Fitting a Nanobody to the Side of a Helical Bundle

The side of a helical bundle poses a mixed chemical problem. At this site on a bacterial four helix bundle protein, long, positively charged arginines and lysines lie among methionine, alanine and small polar residues. A binder has to cover the nonpolar surface while repaying the charged groups for any water it displaces. The structures and binding effects described here are computed rather than measured, and they may be mistaken.

The target sequence is: MKDFRDLVVWQKSHAFTMEVYRATSRFPDTERYGLTSQLRRSAASIPANIAEGCGRGSDPDLRRFLQMAMGSASESEYHILLAEDLEYIKSDKAERLASGVQEIKRMLATFIAKLAPTNPPKPRA

The starting nanobody is: ELQLVESGGGLVQAGGSLTVSCAASGFTSNMFAMGWSRQAPGKERELVAMIFDDGFIQYADTVEGRFTISRDNAKNTLYLQMNSLKPEDTAMYYCVAVRPLPGPLSFRLEEYWGQGTQVTVSG

Co-folded model of the target and the binder:
Amino acid sequence: MKDFRDLVVWQKSHAFTMEVYRATSRFPDTERYGLTSQLRRSAASIPANIAEGCGRGSDPDLRRFLQMAMGSASESEYHILLAEDLEYIKSDKAERLASGVQEIKRMLATFIAKLAPTNPPKPRA
Amino acid sequence: ELQLVESGGGLVQAGGSLTVSCAASGFTSNMFAMGWSRQAPGKERELVAMIFDDGFIQYADTVEGRFTISRDNAKNTLYLQMNSLKPEDTAMYYCVAVRPLPGPLSFRLEEYWGQGTQVTVSG
């Protein structure tokens, strides 16, 4: 049985989420329900979607949840860019976070591609 | 309208080398990754190698150390140099490109596949 905790992509996504919580802890209070909340939510959604995909019983369902995790990773990437442009995080920290999410995106893309059909499709019975 | 056309397949002796290539044409912008997949008769497809838009490269364990993926962005051409070929490497080799769908709110990936080029390793 595949436990999501054994997946390196999940482990990296969870660690990234923890780093986002630390990085956003000093954002201005005016962002509590804005960027702080949105970045934490998009970051936490990455490992959550991976875990839910692993709980499904088919490769198409797993692939669908990995695509949702990819979307959350892309959203987190934008929120990190915005946080840097607003000067809520310094460039060195923004670069570390962006590098972390890029690694996660590469792992997700490889996993998604492994689950996709290749050409030419076989006739179906 | 992205099109992928593989070439360079053929018959080669075990221990030999071969390079296959994949020419991309049409709408070629915004490719997140390109790679190679292979399928031998009666076997499941195996993702062999991927190269990402940031230059990161990933190989299957079965080919690491023997195969080298590279990309010429000026020519929109992907290469797979295969060394120390074994009869087990006999397969149809497919080029794959991975690109985001256009969308206002989410990043979703689509895969595009070529027709394949046959590599046969006799030994």

Residues are numbered sequentially along each chain, without an antibody numbering scheme. The nanobody meets the target through its framework and its three binding loops, CDR1, CDR2 and CDR3. Each variant is built from and compared with the current lead, initially the starting design.

The CDR3 mutation F107W ranks about level with the start. The binder's phenylalanine rests against target S74, and tryptophan reaches G71 as well, while framework R45 loses a hydrogen bond to the backbone of target T118. The larger ring seems to fit without net benefit, and F107 stays.

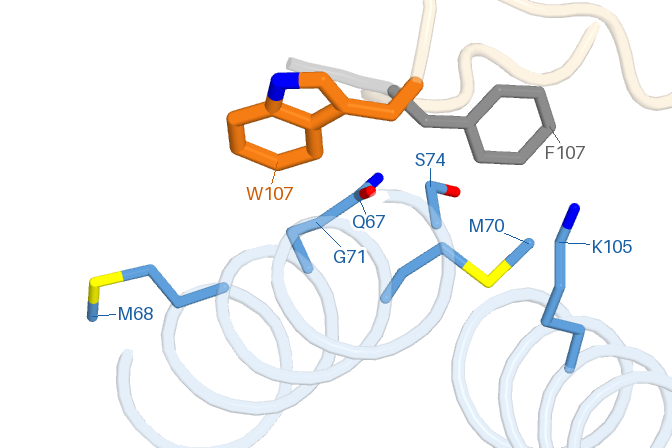
F107W near target M70, G71 and S74, with the old side chain gray, the new one orange and target residues blue. Here and below, any dashes link polar atoms that lie close in one sampled model; the discussion ignores those that don't recur across predictions.

F52Y, in CDR2, ranks far lower. F52 lies against target R106, but with tyrosine the model cannot place the nanobody reliably. The only addition is a hydroxyl, which may lack room or a hydrogen-bonding partner.

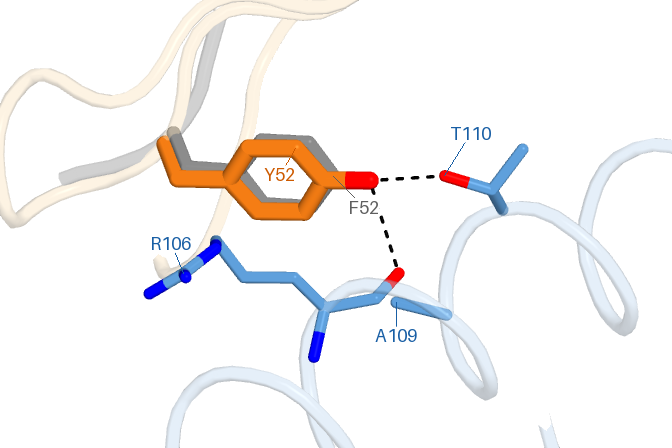
F52Y beside target R106, A109 and T110.

In the same loop, F56H ranks higher and becomes the current lead. Histidine keeps the contact that phenylalanine makes with target R106 and adds a hydrogen bond to it. A flat ring bearing polar nitrogens plausibly suits arginine's flat, hydrogen-donating guanidinium group.

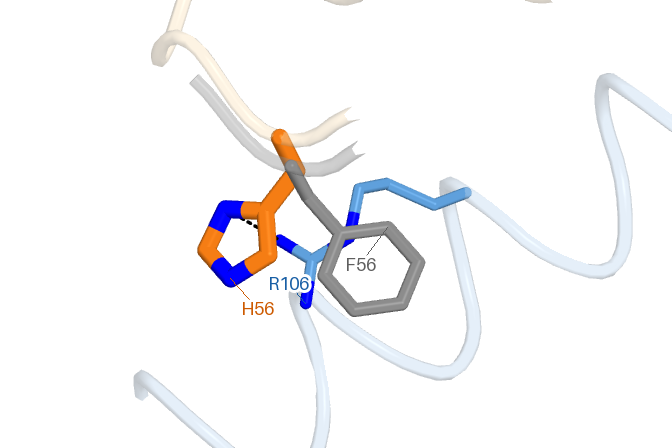
F56H beside target R106.

The double mutation D54S/R108D ranks far lower. In the current lead, D54 of CDR2 forms a salt bridge with target R106, and R108 of CDR3 leans on target Q67. The variant has no dependable pose. Losing the salt bridge is a likely cost, but either mutation could be responsible.

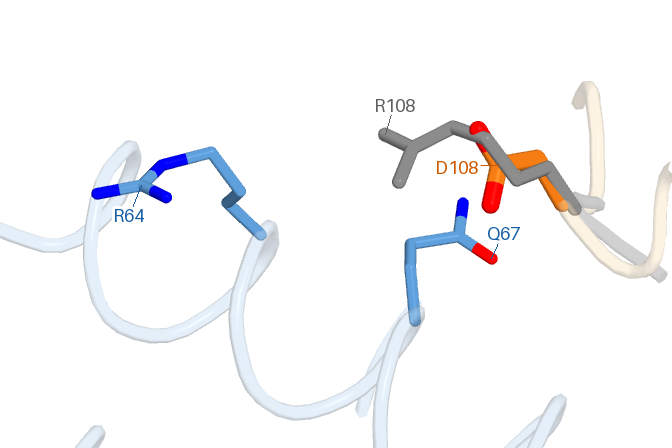
R108D with target R64 and Q67.

With F107L, the design ranks far lower. The CDR3 phenylalanine covers target G71 and S74 in the current lead, whereas leucine leaves the placement uncertain. Since tryptophan is tolerated, these small target residues seem to call for a broad aromatic face.

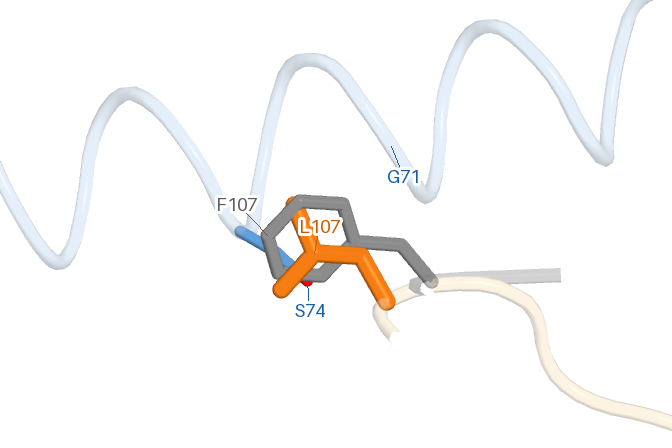
F107L with target G71 and S74.

R108W/E111D, both in CDR3, ranks far higher and is carried forward. Tryptophan retains arginine's contact with target Q67 and extends to R64, while the shorter aspartate preserves the salt bridge to target R63. In the framework, R45 gains contact with target A116, and W113 shifts from target P121 to P120. Replacing a positive charge with a ring beside target arginines could help, as could a less flexible salt bridge, but the two effects are not separated.

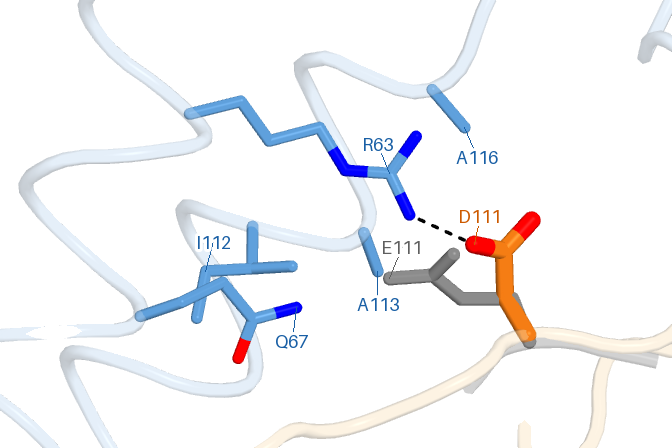
E111D among target R63, Q67, I112, A113 and A116.

F52Y/W108Q ranks far below the current lead. It alters the binder rings that meet target R106 on one helix and R64 and Q67 on another, and no reliable complex emerges. F52Y is already damaging alone, so the result says little about glutamine at 108.

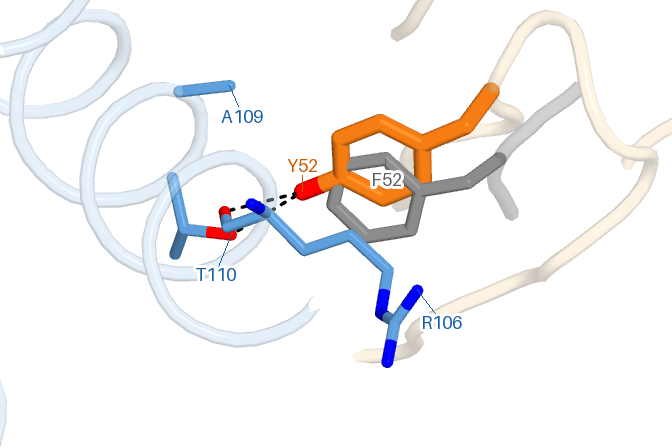
F52Y near target R106, A109 and T110.

In CDR1, F32E ranks far lower. Phenylalanine sits against target K105 and A109, while glutamate makes no lasting contact, although binder W113 regains target P121. An acid near lysine might look attractive, but this position apparently relies on nonpolar contact with alanine and the lysine's hydrocarbon stem.

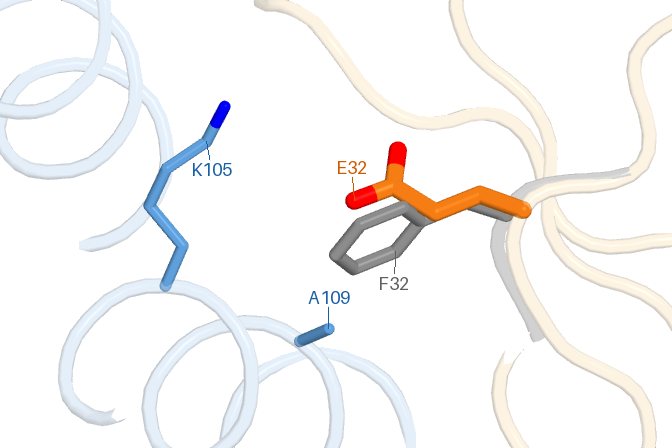
F32E beside target K105 and A109.

The variant H56L also ranks far lower. The CDR2 histidine both touches and hydrogen-bonds to target R106, and with leucine the nanobody finds no convincing position. Phenylalanine supports a complex without that bond, so the missing ring is probably the greater loss.

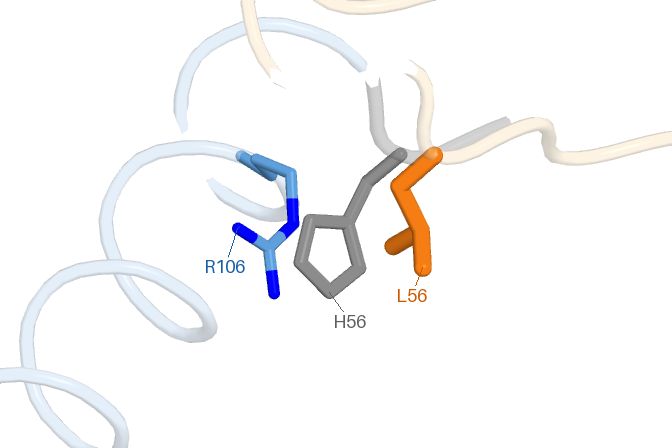
H56L next to target R106.

L109Q, in CDR3, ranks far lower. Its backbone still hydrogen-bonds to target Q67. Glutamine keeps the contact with target A109, bonds to that residue's backbone and reaches I112, but gives up M70, and binder W113 loses target P120. The added hydrogen bond presumably cannot repay burying an amide in nonpolar surroundings.

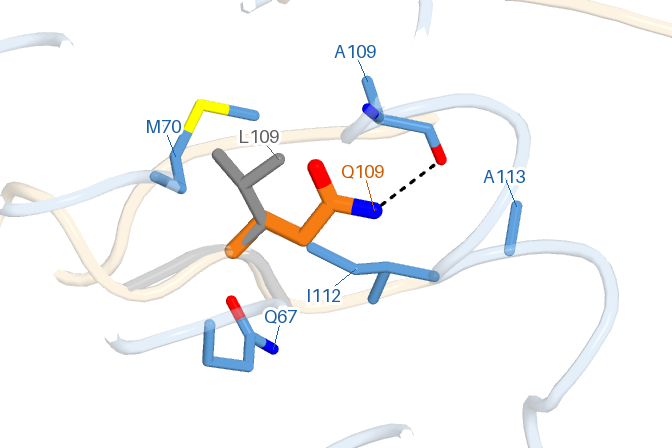
L109Q among target Q67, M70, A109 and I112.

Combining two CDR2 mutations as F52W/H56Q gives a far lower rank. Both original rings lie against target R106, and the variant cannot be placed with confidence. Tryptophan may crowd the arginine, and glutamine removes a ring, but their separate costs are unknown.

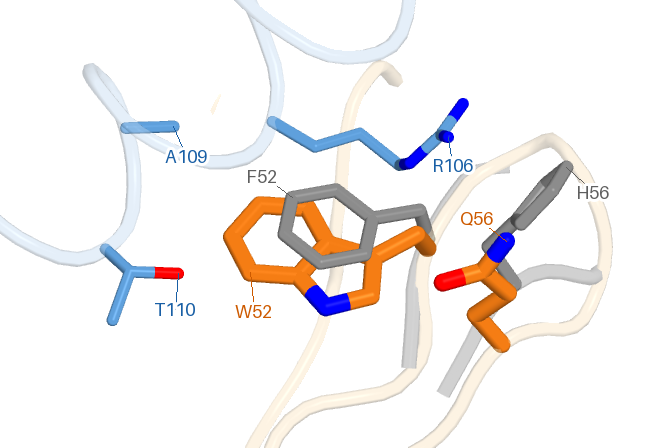
F52W/H56Q around target R106, A109 and T110.

L109I/D111E ranks far lower. In the current lead, these CDR3 positions supply the packing against target M70 and A109 and the salt bridge to R63; the variant's geometry is unresolved. Glutamate forms that bridge in earlier designs, so suspicion falls on isoleucine, which branches closer to the backbone, although it is not tested alone.

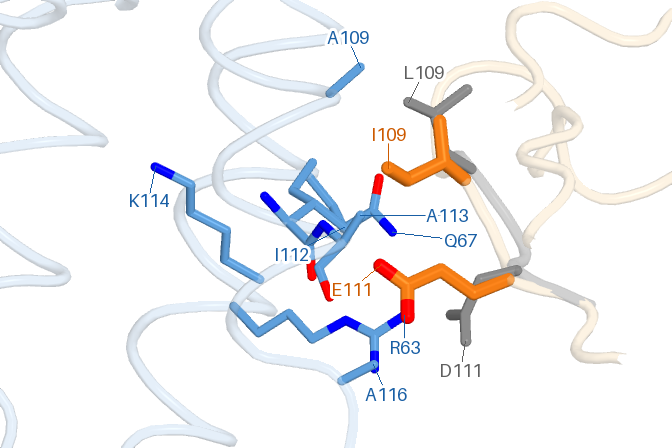
L109I/D111E laid onto the earlier design's pose, near target R63, Q67, A109 and I112.

V98L, at the base of CDR3, ranks higher and gives the new current lead. Valine has no consistent contact with the target, while leucine, one carbon longer, reaches target A109 and A113. Filling the space above these alanines appears to outweigh losing the hydrogen bond from binder H56 to target R106 and the contact of binder W113 with target P120.

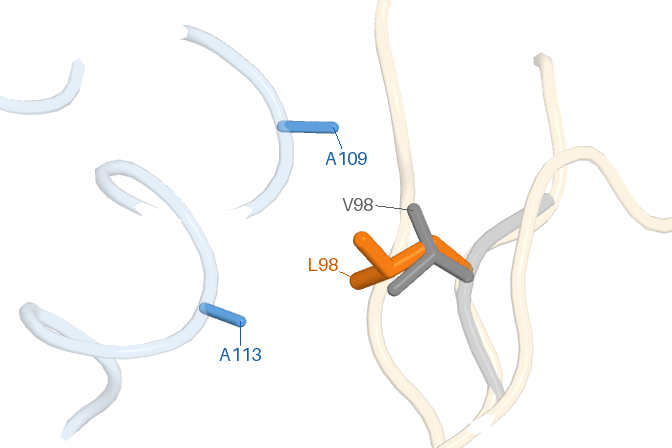
V98L facing target A109 and A113.

At the same position, L98W ranks lower. Tryptophan keeps target A113 but loses A109. Binder M50 gains contacts with target A109, T110 and A113, yet binder F107 and W113 part from target M70 and A116, respectively. The bulky ring seems to disturb the surrounding fit.

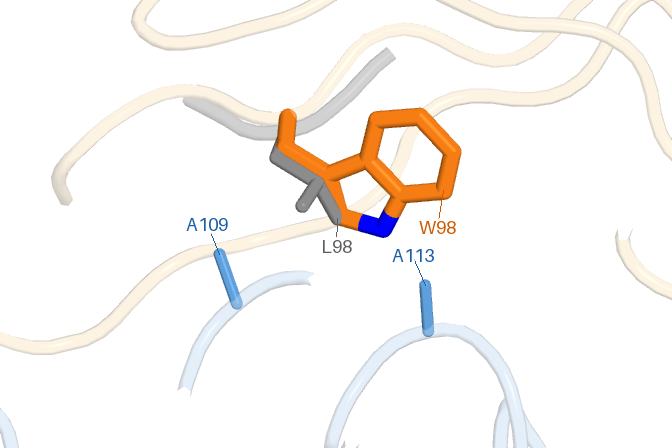
L98W facing target A109 and A113.

L98F likewise ranks below the current lead. It holds target A113 without A109, and binder F107 again loses target M70, though framework L47 picks up target A113. The shared pattern suggests a space better shaped for leucine than for a ring.

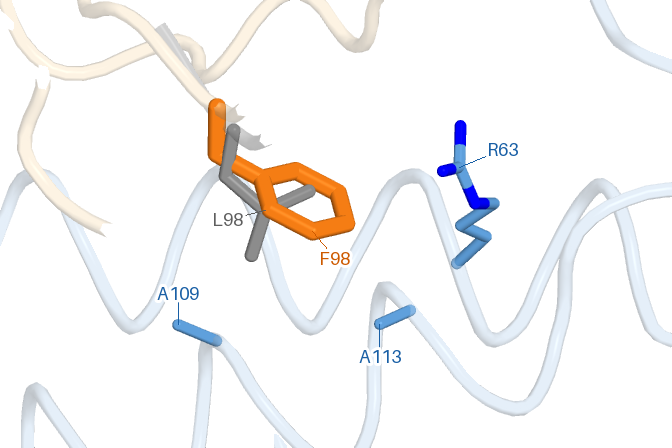
L98F with target R63, A109 and A113.

F32A/L109F ranks far lower. It shrinks the CDR1 side chain that covers target K105 and A109 and enlarges the CDR3 side chain against M70 and A109. No trustworthy pose results, perhaps because of a gap at one position, crowding at the other, or both.

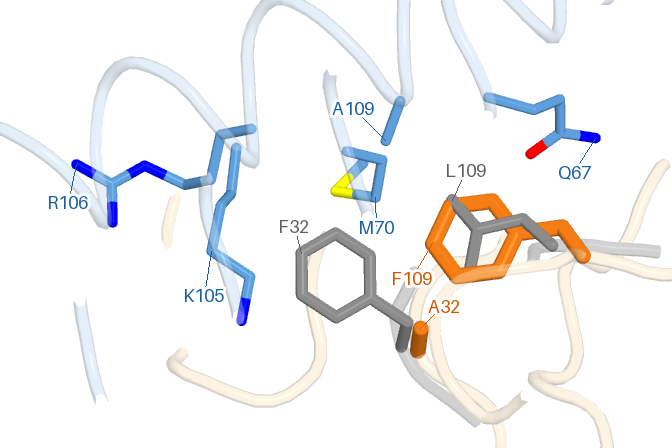
F32A/L109F among target Q67, M70, K105, R106 and A109.

The best design overall carries F56H/V98L/R108W/E111D. It ranks far higher than the start, and its interface is predicted with confidence.

Its sequence is: ELQLVESGGGLVQAGGSLTVSCAASGFTSNMFAMGWSRQAPGKERELVAMIFDDGHIQYADTVEGRFTISRDNAKNTLYLQMNSLKPEDTAMYYCVALRPLPGPLSFWLEDYWGQGTQVTVSG

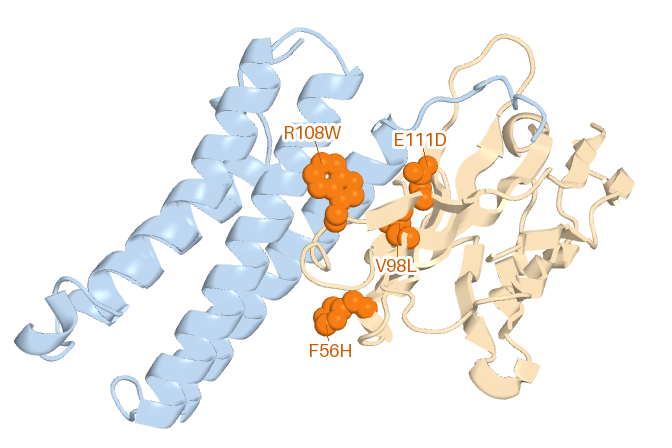
The whole final complex, with the target pale blue, the binder pale orange and side chains that differ from the start as orange spheres.

The predictions favor a binder that meets this target's arginines with both acids and rings. Around target R106, that means aspartate at binder position 54, phenylalanine at 52 and a ring, preferably histidine, at 56. At target R63 and R64, it means binder D111 and W108, which are favored as a pair. Binder Q58 adds a hydrogen bond to target T110, and framework L47 and W113 extend the packing, though none of these three is varied.

Elsewhere, predicted binding depends on nonpolar side chains of matching size: phenylalanine at binder position 32 against target K105 and A109, an aromatic ring at 107 over target M70 and G71, and leucines at 98 and 109 around target A109. The changes to avoid are a hydroxyl on the ring at 52, leucine in place of the rings at 56 and 107, aromatic bulk at 98, and charged or polar replacements at 32 and 109, even where they seem to offer a salt bridge or hydrogen bond.